# Gripping small polar side chains on a GNAT acetyltransferase

Serine, proline and alanine offer a binder little surface to bury, and any hydrogen bond to an exposed hydroxyl has to compete with water. That was the problem at this largely helical site on a GNAT family N-acetyltransferase from Alteromonadales, which was paired with a 74-residue minibinder.

Target sequence: MQTYKEAAIEESDLLTSLVRRAKAHWGYPQEWMEEWKEELTISPSYIASNIVVVLESDKKIVGFFGLELKDGFAYLGHLWIEPSHIGTGLGKLLFAKVCKEALNRGYSTMELVADPNAEGFYRRYGATKIDEVHGSILGTPRVLPRLRLNLKSTNKSLNNDAEKRAF

Starting binder: MEKELEKLAKEFVKFLKEKGIKDPKEIHELAIKFVKENFGGNRKIEFYLFYLAAKYADGDEEVYKELIELDKKR

Modelled complex:
């Protein structure tokens, strides 16, 4: 049985562990994973300051999103699926949920910075690149796309897509 | 807001430690007052301060459970 709930403050460590497992699923070097340790942390203050919604299956957390409300747009800070559930359509369901959440709060656009491994998923639902985020990881240059979604058209696209998608 | 929240939360925990305040009822009242004065009232921030007080201000998981139970009576 799948249910949504707002994350409790004390679930910070559980969500952090899920993030790190999901990020590691892409096969990044262990030294990169260690360098990202703080970036891959879902702090209690993050949960307190933002809209963090958990997807549970059989009373186990299988995914969550973190939605950050900015002046003029919603920002998707986190969207994560437990690796054992990737490819089962939960990513699409969770993404549809966060888009609806942002719409219900009066936003017309949502932005995010995508992991390259996830960019195709967002682009399928109408995300367009509006900028690049330039950084590095242990001396290796890394460029991430900043994407923007029109929430009404993305919601339509999600409703019309009859197939489950990997994510 | 998250950085400002973290800063003010650390000040709240420091205050509790310096005054030796460990009573769950007192922590509950002080946290609610602090959040009202600094954030205009906010239930998620209140729970965040309950969590931090229990974890870092000479509290423990039993204190956190008591704070949650006290809050249910509100």
């Amino acid at each position: 049985m799948q249910t949504y709930k707002e994350a409790a403050i004390e679930e910070s460590d559980l969500l952090t562990s899920l993030v790190r497992r999901a990020k590691a699923h892409w096969g990044y070097p262990q030294e990169w994973m260690e360098e990202w340790k703080e970036e891959l942390t879902i702090s209690p203050s993050y949960i307190a300051s933002n809209i963090v919604v958990v997807l549970e299956s059989d009373k186990k957390i299988v995914g969550f999103f973190g939605l950050e409300l900015k002046d003029g747009f919603a920002y998707l800070g986190h969207l994560w699926i437990e690796p054992s559930h990737i490819g089962t359509g939960l990513g699409k369901l969770l993404f549809a949920k966060v888009c609806k959440e942002a719409l219900n709060r009066g936003y017309s656009t949502m932005e995010l910075v995508a992991d390259p491994n996830a960019e195709g998923f967002y682009r399928r639902y109408g995300a367009t690149k509006i900028d690049e985020v330039h950084g590095s990881i242990l001396g290796t240059p890394r460029v991430l796309p900043r994407l923007r979604l029109n929430l009404k058209s993305t919601n339509k696209s999600l409703n019309n897509d009859a197939e489950k998608r990997a994510f | 807001m998250e950085k400002e929240l973290e800063k003010l939360a650390k000040e709240f925990v420091k205050f509790l430690k310096e005054k030796g305040i460990k009573d769950p009822k007192e922590i509950h009242e002080l946290a609610i007052k602090f959040v009202k004065e600094n954030f205009g009232g906010n239930r998620k921030i209140e729970f965040y301060l309950f969590y931090l007080a229990a974890k870092y201000a000479d509290g423990d998981e039993e204190v956190y459970k008591e704070l949650i139970e006290l809050d249910k009576k509100r």

All structures and effects on binding described here were computational predictions, and none was measured.

In the starting model, binder helix 1 laid E2, L5 and E6 around the target's S45. From helix 3, K44 reached target A48 and N50, while Y48 and Y51 covered target I9 and P44. Y64, on helix 4, hydrogen-bonded to target E10. Each step mutated the working design, meaning the best one up to that point.

## 1. E2Q/A9G

Binder E2 hydrogen-bonded to target S43, S45 and the backbone of Y46, while A9, further along helix 1, had no lasting contact. The variant was predicted to bind more tightly and became the working design.

Q2 kept the serine bonds, gave up the backbone bond and packed against target S45, Y46 and S49. Binder K44 also gained a bond to the backbone of target I47. A neutral amide may have been cheaper to desolvate than a carboxylate, although A9G could also have contributed.

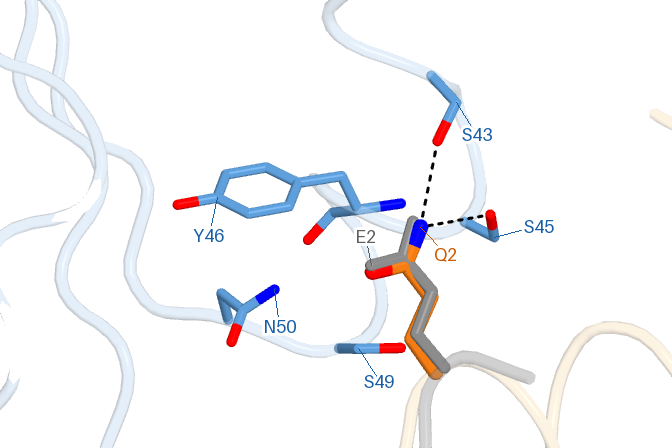
E2Q beside target S43, S45, Y46 and S49, with the old side chain gray, the new one orange and target residues blue. In every panel, a dashed line is a polar contact in that particular model; the text goes by what most predictions agree on, which may be fewer bonds.

## 2. K44P/Y48L

On helix 3, K44 bonded to the backbone of target I47 and N50, and Y48 lay across target P44, S45 and A48. The pair ranked far lower and was dropped.

The binder could no longer be placed reliably. Proline cannot donate lysine's hydrogen bonds and may have disturbed the helix, while leucine lacks tyrosine's broad face.

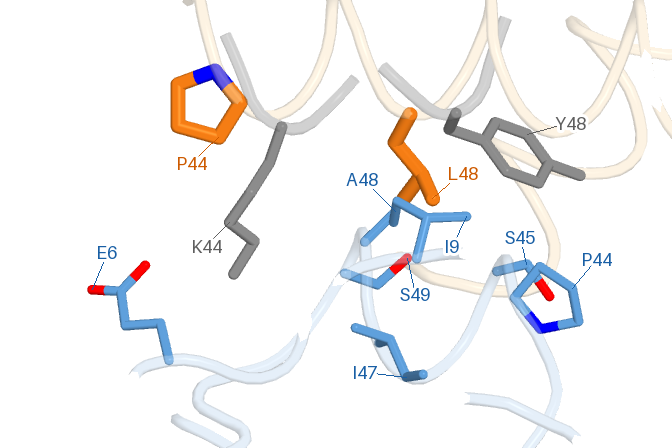
K44P/Y48L overlaid on the earlier pose, near target P44, S45, I47 and A48.

## 3. M1F/K44E

The binder's N-terminal M1 only grazed target S49, whereas K44 rested on target A48 and bonded to the nearby backbone. These mutations were expected to hurt badly and were not kept.

No dependable complex emerged. Backbone carbonyls suit a positively charged donor, so the charge reversal was a plausible cause, though M1F was not tested separately.

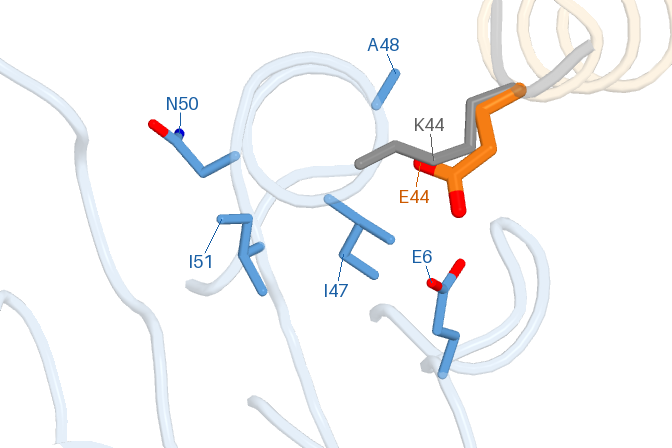
K44E superimposed on the earlier pose, with target I47, A48 and N50.

## 4. F47W/Y51R

F47, on helix 3, brushed target I9, and Y51, a turn later, packed against target I9, E10 and P44. The variant scored far below the working design.

Its position on the target was uncertain. Arginine could in principle pair with E10, but it probably made a poor cover for isoleucine and proline. The bulkier tryptophan may also have been hard to accommodate.

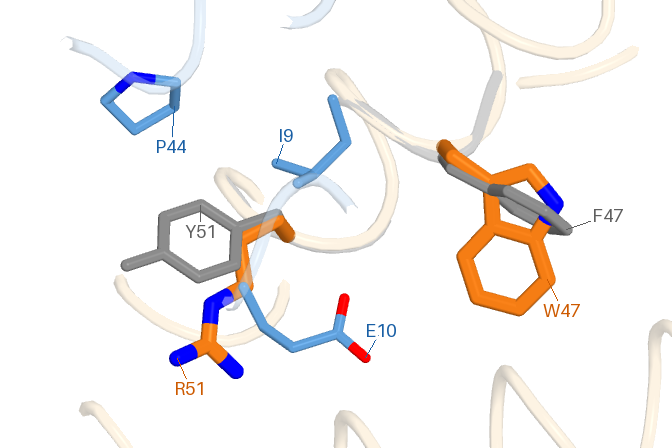
F47W/Y51R laid onto the earlier pose, beside target I9, E10 and P44.

## 5. Q2V/K44F

Both binder residues made polar contacts, Q2 with target S43 and S45, and K44 with the target backbone. Replacing them was predicted to impair binding severely, so both stayed.

There was no trustworthy pose to inspect. Neither new side chain can form those hydrogen bonds, which may have left the target's polar groups without partners.

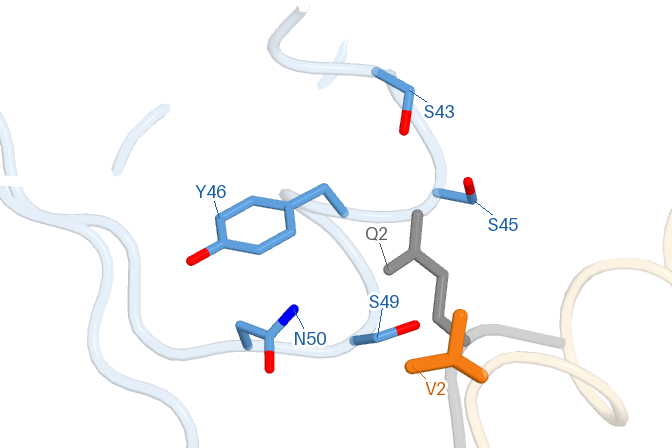
Q2V overlaid on the earlier pose, near target S43, S45, Y46 and S49.

## 6. E6R/Y51A

Binder E6 hydrogen-bonded to target S45, and Y51 covered target I9, E10 and P44. This combination ranked much lower and was set aside.

The prediction gave no settled arrangement. Alanine removed the ring and arginine replaced an acceptor with a donor, so either change could have loosened the interface.

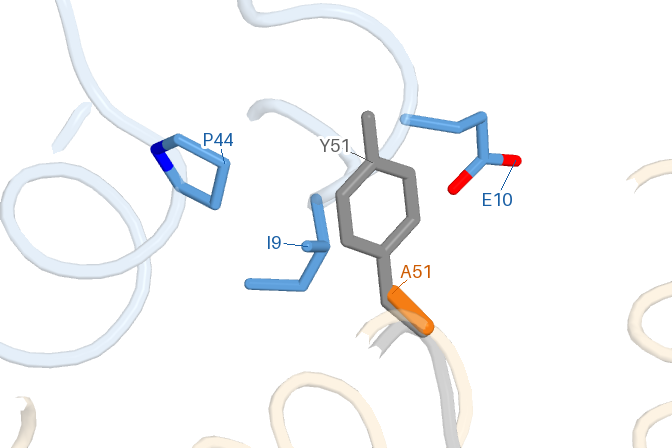
Y51A placed on the earlier pose, facing target I9, E10 and P44.

## 7. L8K/D71Q

Neither L8 on binder helix 1 nor D71 on helix 4 touched the target consistently. The pair was predicted to improve binding and was carried forward.

K8 and Q71 made no regular contact either, so the interface did not explain the gain. Both made the binder's net charge more positive, and an indirect effect was possible.

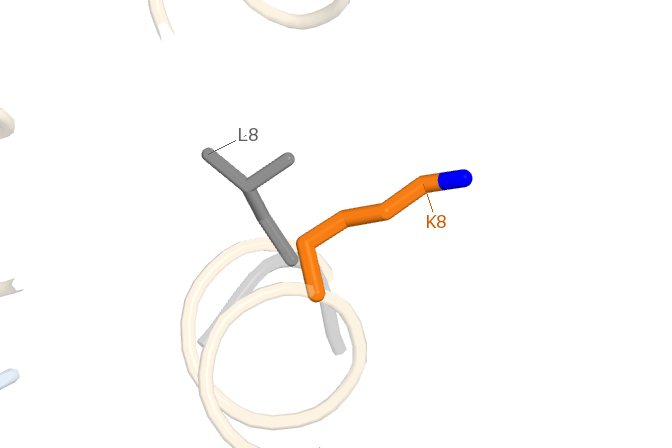
L8K on the binder, with no target residue near enough to draw.

## 8. Q2W/Y64N

Binder Q2 bonded to target S43 and S45, while Y64 packed against target E10 and hydrogen-bonded to it. The variant was predicted to bind far more weakly and was discarded.

Its contacts could not be read with confidence. Tryptophan may have been too bulky beside the serines, and asparagine too short to reach E10.

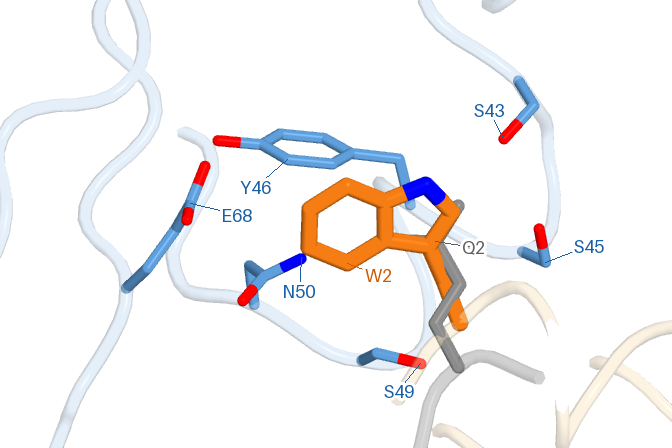
Q2W with target S43, S45, Y46 and S49.

## 9. E6H/Y51F

Here the mutations fell on binder E6, a hydrogen-bond partner of target S45, and Y51, the ring over target I9, E10 and P44. The result scored well below the working design, which stood.

F51 kept the same packing partners, but H6 lost its hold on the target. That pointed to the missing S45 bond, although a role for the tyrosine hydroxyl could not be excluded.

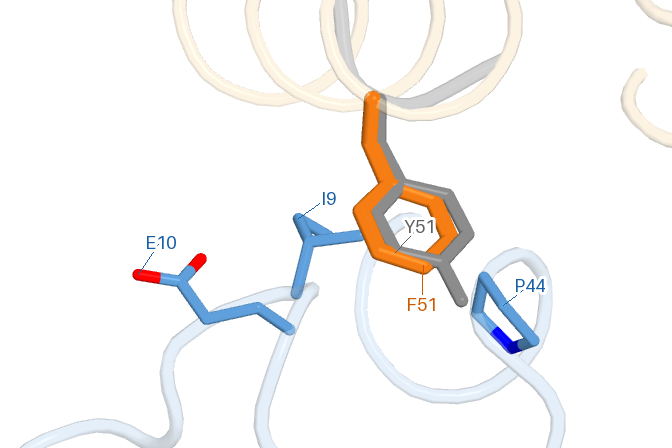
Y51F against target I9, E10 and P44.

## 10. I32V/F47Q

I32, on binder helix 2, had no persistent target contact, and F47 only skimmed target I9. These mutations were expected to help, and both entered the working design.

V32 likewise had no steady partner, and Q47 remained at the fringe of I9, leaving the gain unexplained by contacts. A polar side chain may have suited this rim better than a large aromatic one, but the credit belonged to the pair.

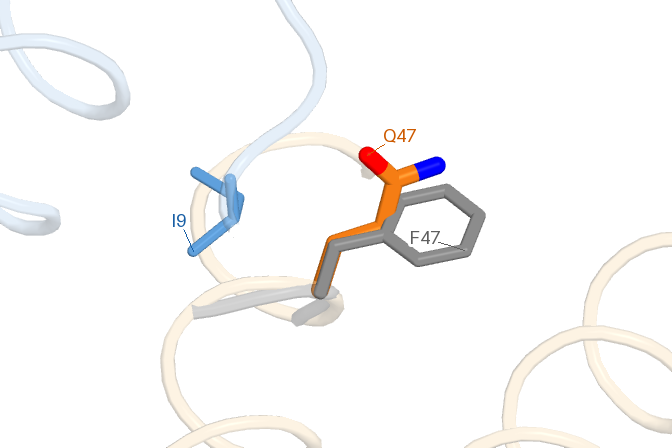
F47Q next to target I9.

## 11. L5E/Y48V

Binder L5 and Y48 both leaned on target S45 and A48, with Y48 also covering P44. The variant ranked far lower and was not retained.

E5 hydrogen-bonded to target S49, and V48 touched only P44. Binder E6 picked up a bond to target S43, but both it and Q2 lost their bonds to S45. The nonpolar packing had probably helped to hold that polar network in register.

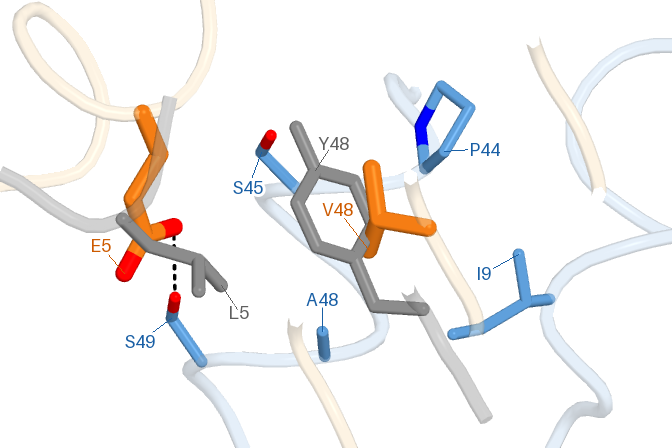
L5E/Y48V with target P44, S45, A48 and S49.

## 12. Q2R/Y64R

Binder Q2 supplied hydrogen bonds to target S43 and S45, as Y64 did to target E10. With arginine at both positions, the binder was predicted to bind more weakly, and the working design was unchanged.

R2 still lay against target S45 and Y46 but made no serine bonds, while R64 formed a salt bridge with E10. The new ion pair apparently did not repay what had been given up.

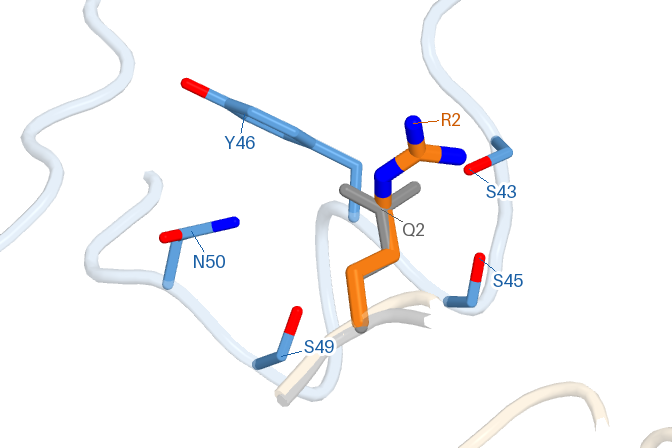
Q2R near target S43, S45 and Y46.

## 13. Y51K/Y64W

These binder tyrosines met at target E10, where Y64 hydrogen-bonded and Y51 extended the packing to I9 and P44. Changing both was predicted to impair binding greatly, and neither mutation was kept.

No reliable binding mode was found. Lysine, like arginine and alanine earlier, lacked a ring at position 51, and tryptophan may not have reproduced the geometry of Y64's hydroxyl.

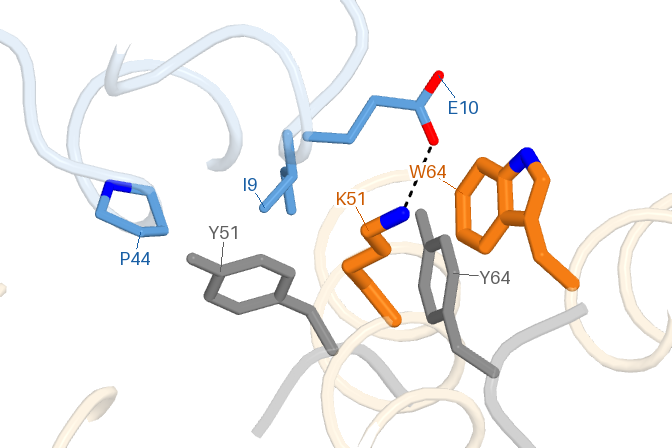
Y51K/Y64W beside target I9, E10 and P44.

## 14. E6Y/Y48I

Binder E6 bonded to target S45, and Y48 packed over that serine along with P44 and A48. The pair scored far below the working design and was dropped.

The modelled placement was too doubtful to interpret. Isoleucine, like leucine and valine, probably could not span Y48's patch, and tyrosine was an unlikely substitute for a carboxylate.

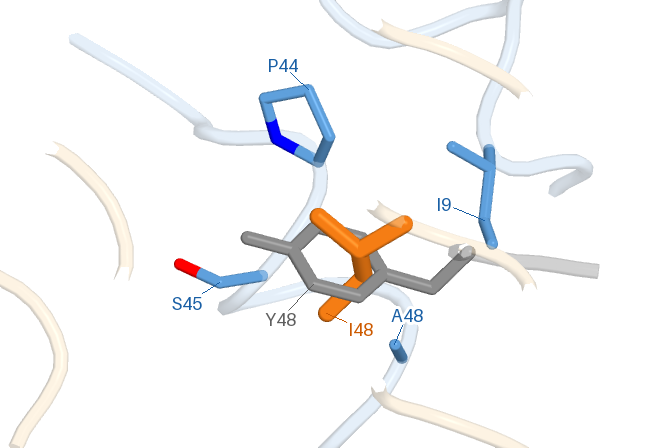
Y48I with target I9, P44, S45 and A48.

## 15. Q2W/E6L

Q2 and E6, on successive turns of binder helix 1, both hydrogen-bonded to target S45. The mutations were expected to hurt substantially and were not adopted.

The binder had no well-defined position. Hydrophobic replacements presumably dismantled the polar network around the serine.

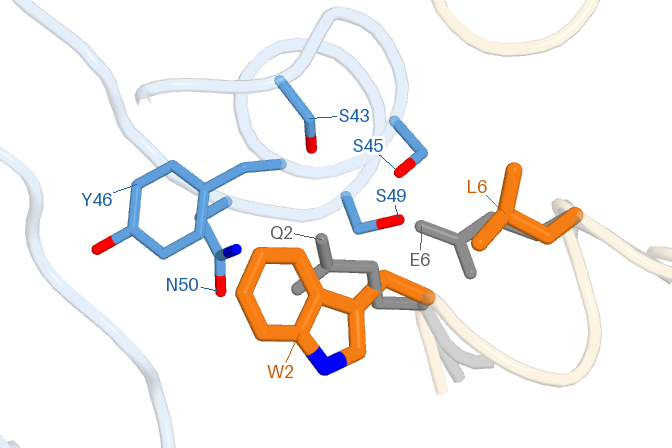
Q2W/E6L near target S43, S45, Y46 and S49.

## What the predictions favored

The best design came from step 10 and carried E2Q/L8K/A9G/I32V/F47Q/D71Q. It ranked far higher than the start, with a confidently predicted interface.

Final binder: MQKELEKKGKEFVKFLKEKGIKDPKEIHELAVKFVKENFGGNRKIEQYLFYLAAKYADGDEEVYKELIELQKKR

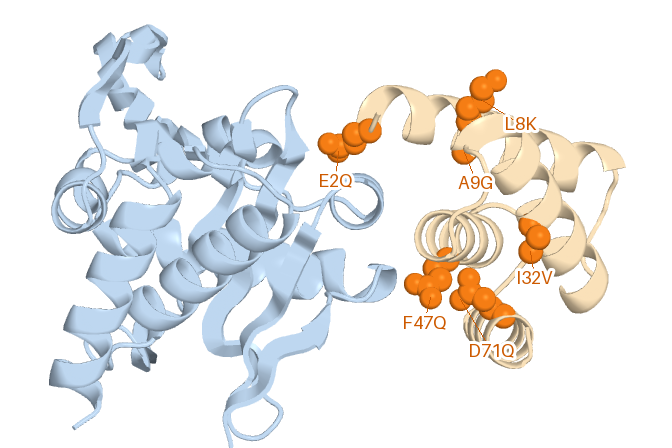
The final complex, with the target pale blue, the binder pale orange and side chains changed from the start as orange spheres.

Mutations always came in pairs, so preferences at single positions remained inferences. On binder helix 1, the predictions favored glutamine at 2 for target S43 and S45, glutamate at 6 for S45, and leucine at 5 against S45 and A48. On helix 3, they favored tyrosine at 48 over target P44, S45 and A48, and tyrosine at 51 over I9, E10 and P44. Lysine was preferred at 44, although in the final model it packed against target I9 and A48 without its earlier backbone bonds. Tyrosine at 64 supplied the hydrogen bond to target E10.

The predictions argued against hydrophobic or positive replacements at 2 and 6, removing the rings at 48 and 51, and giving up established contacts for a new salt bridge. The predicted gains came with a conservative acid-to-amide exchange and with mutations at or beyond the rim, all of which preserved the serine hydrogen bonds and the aromatic packing beside them.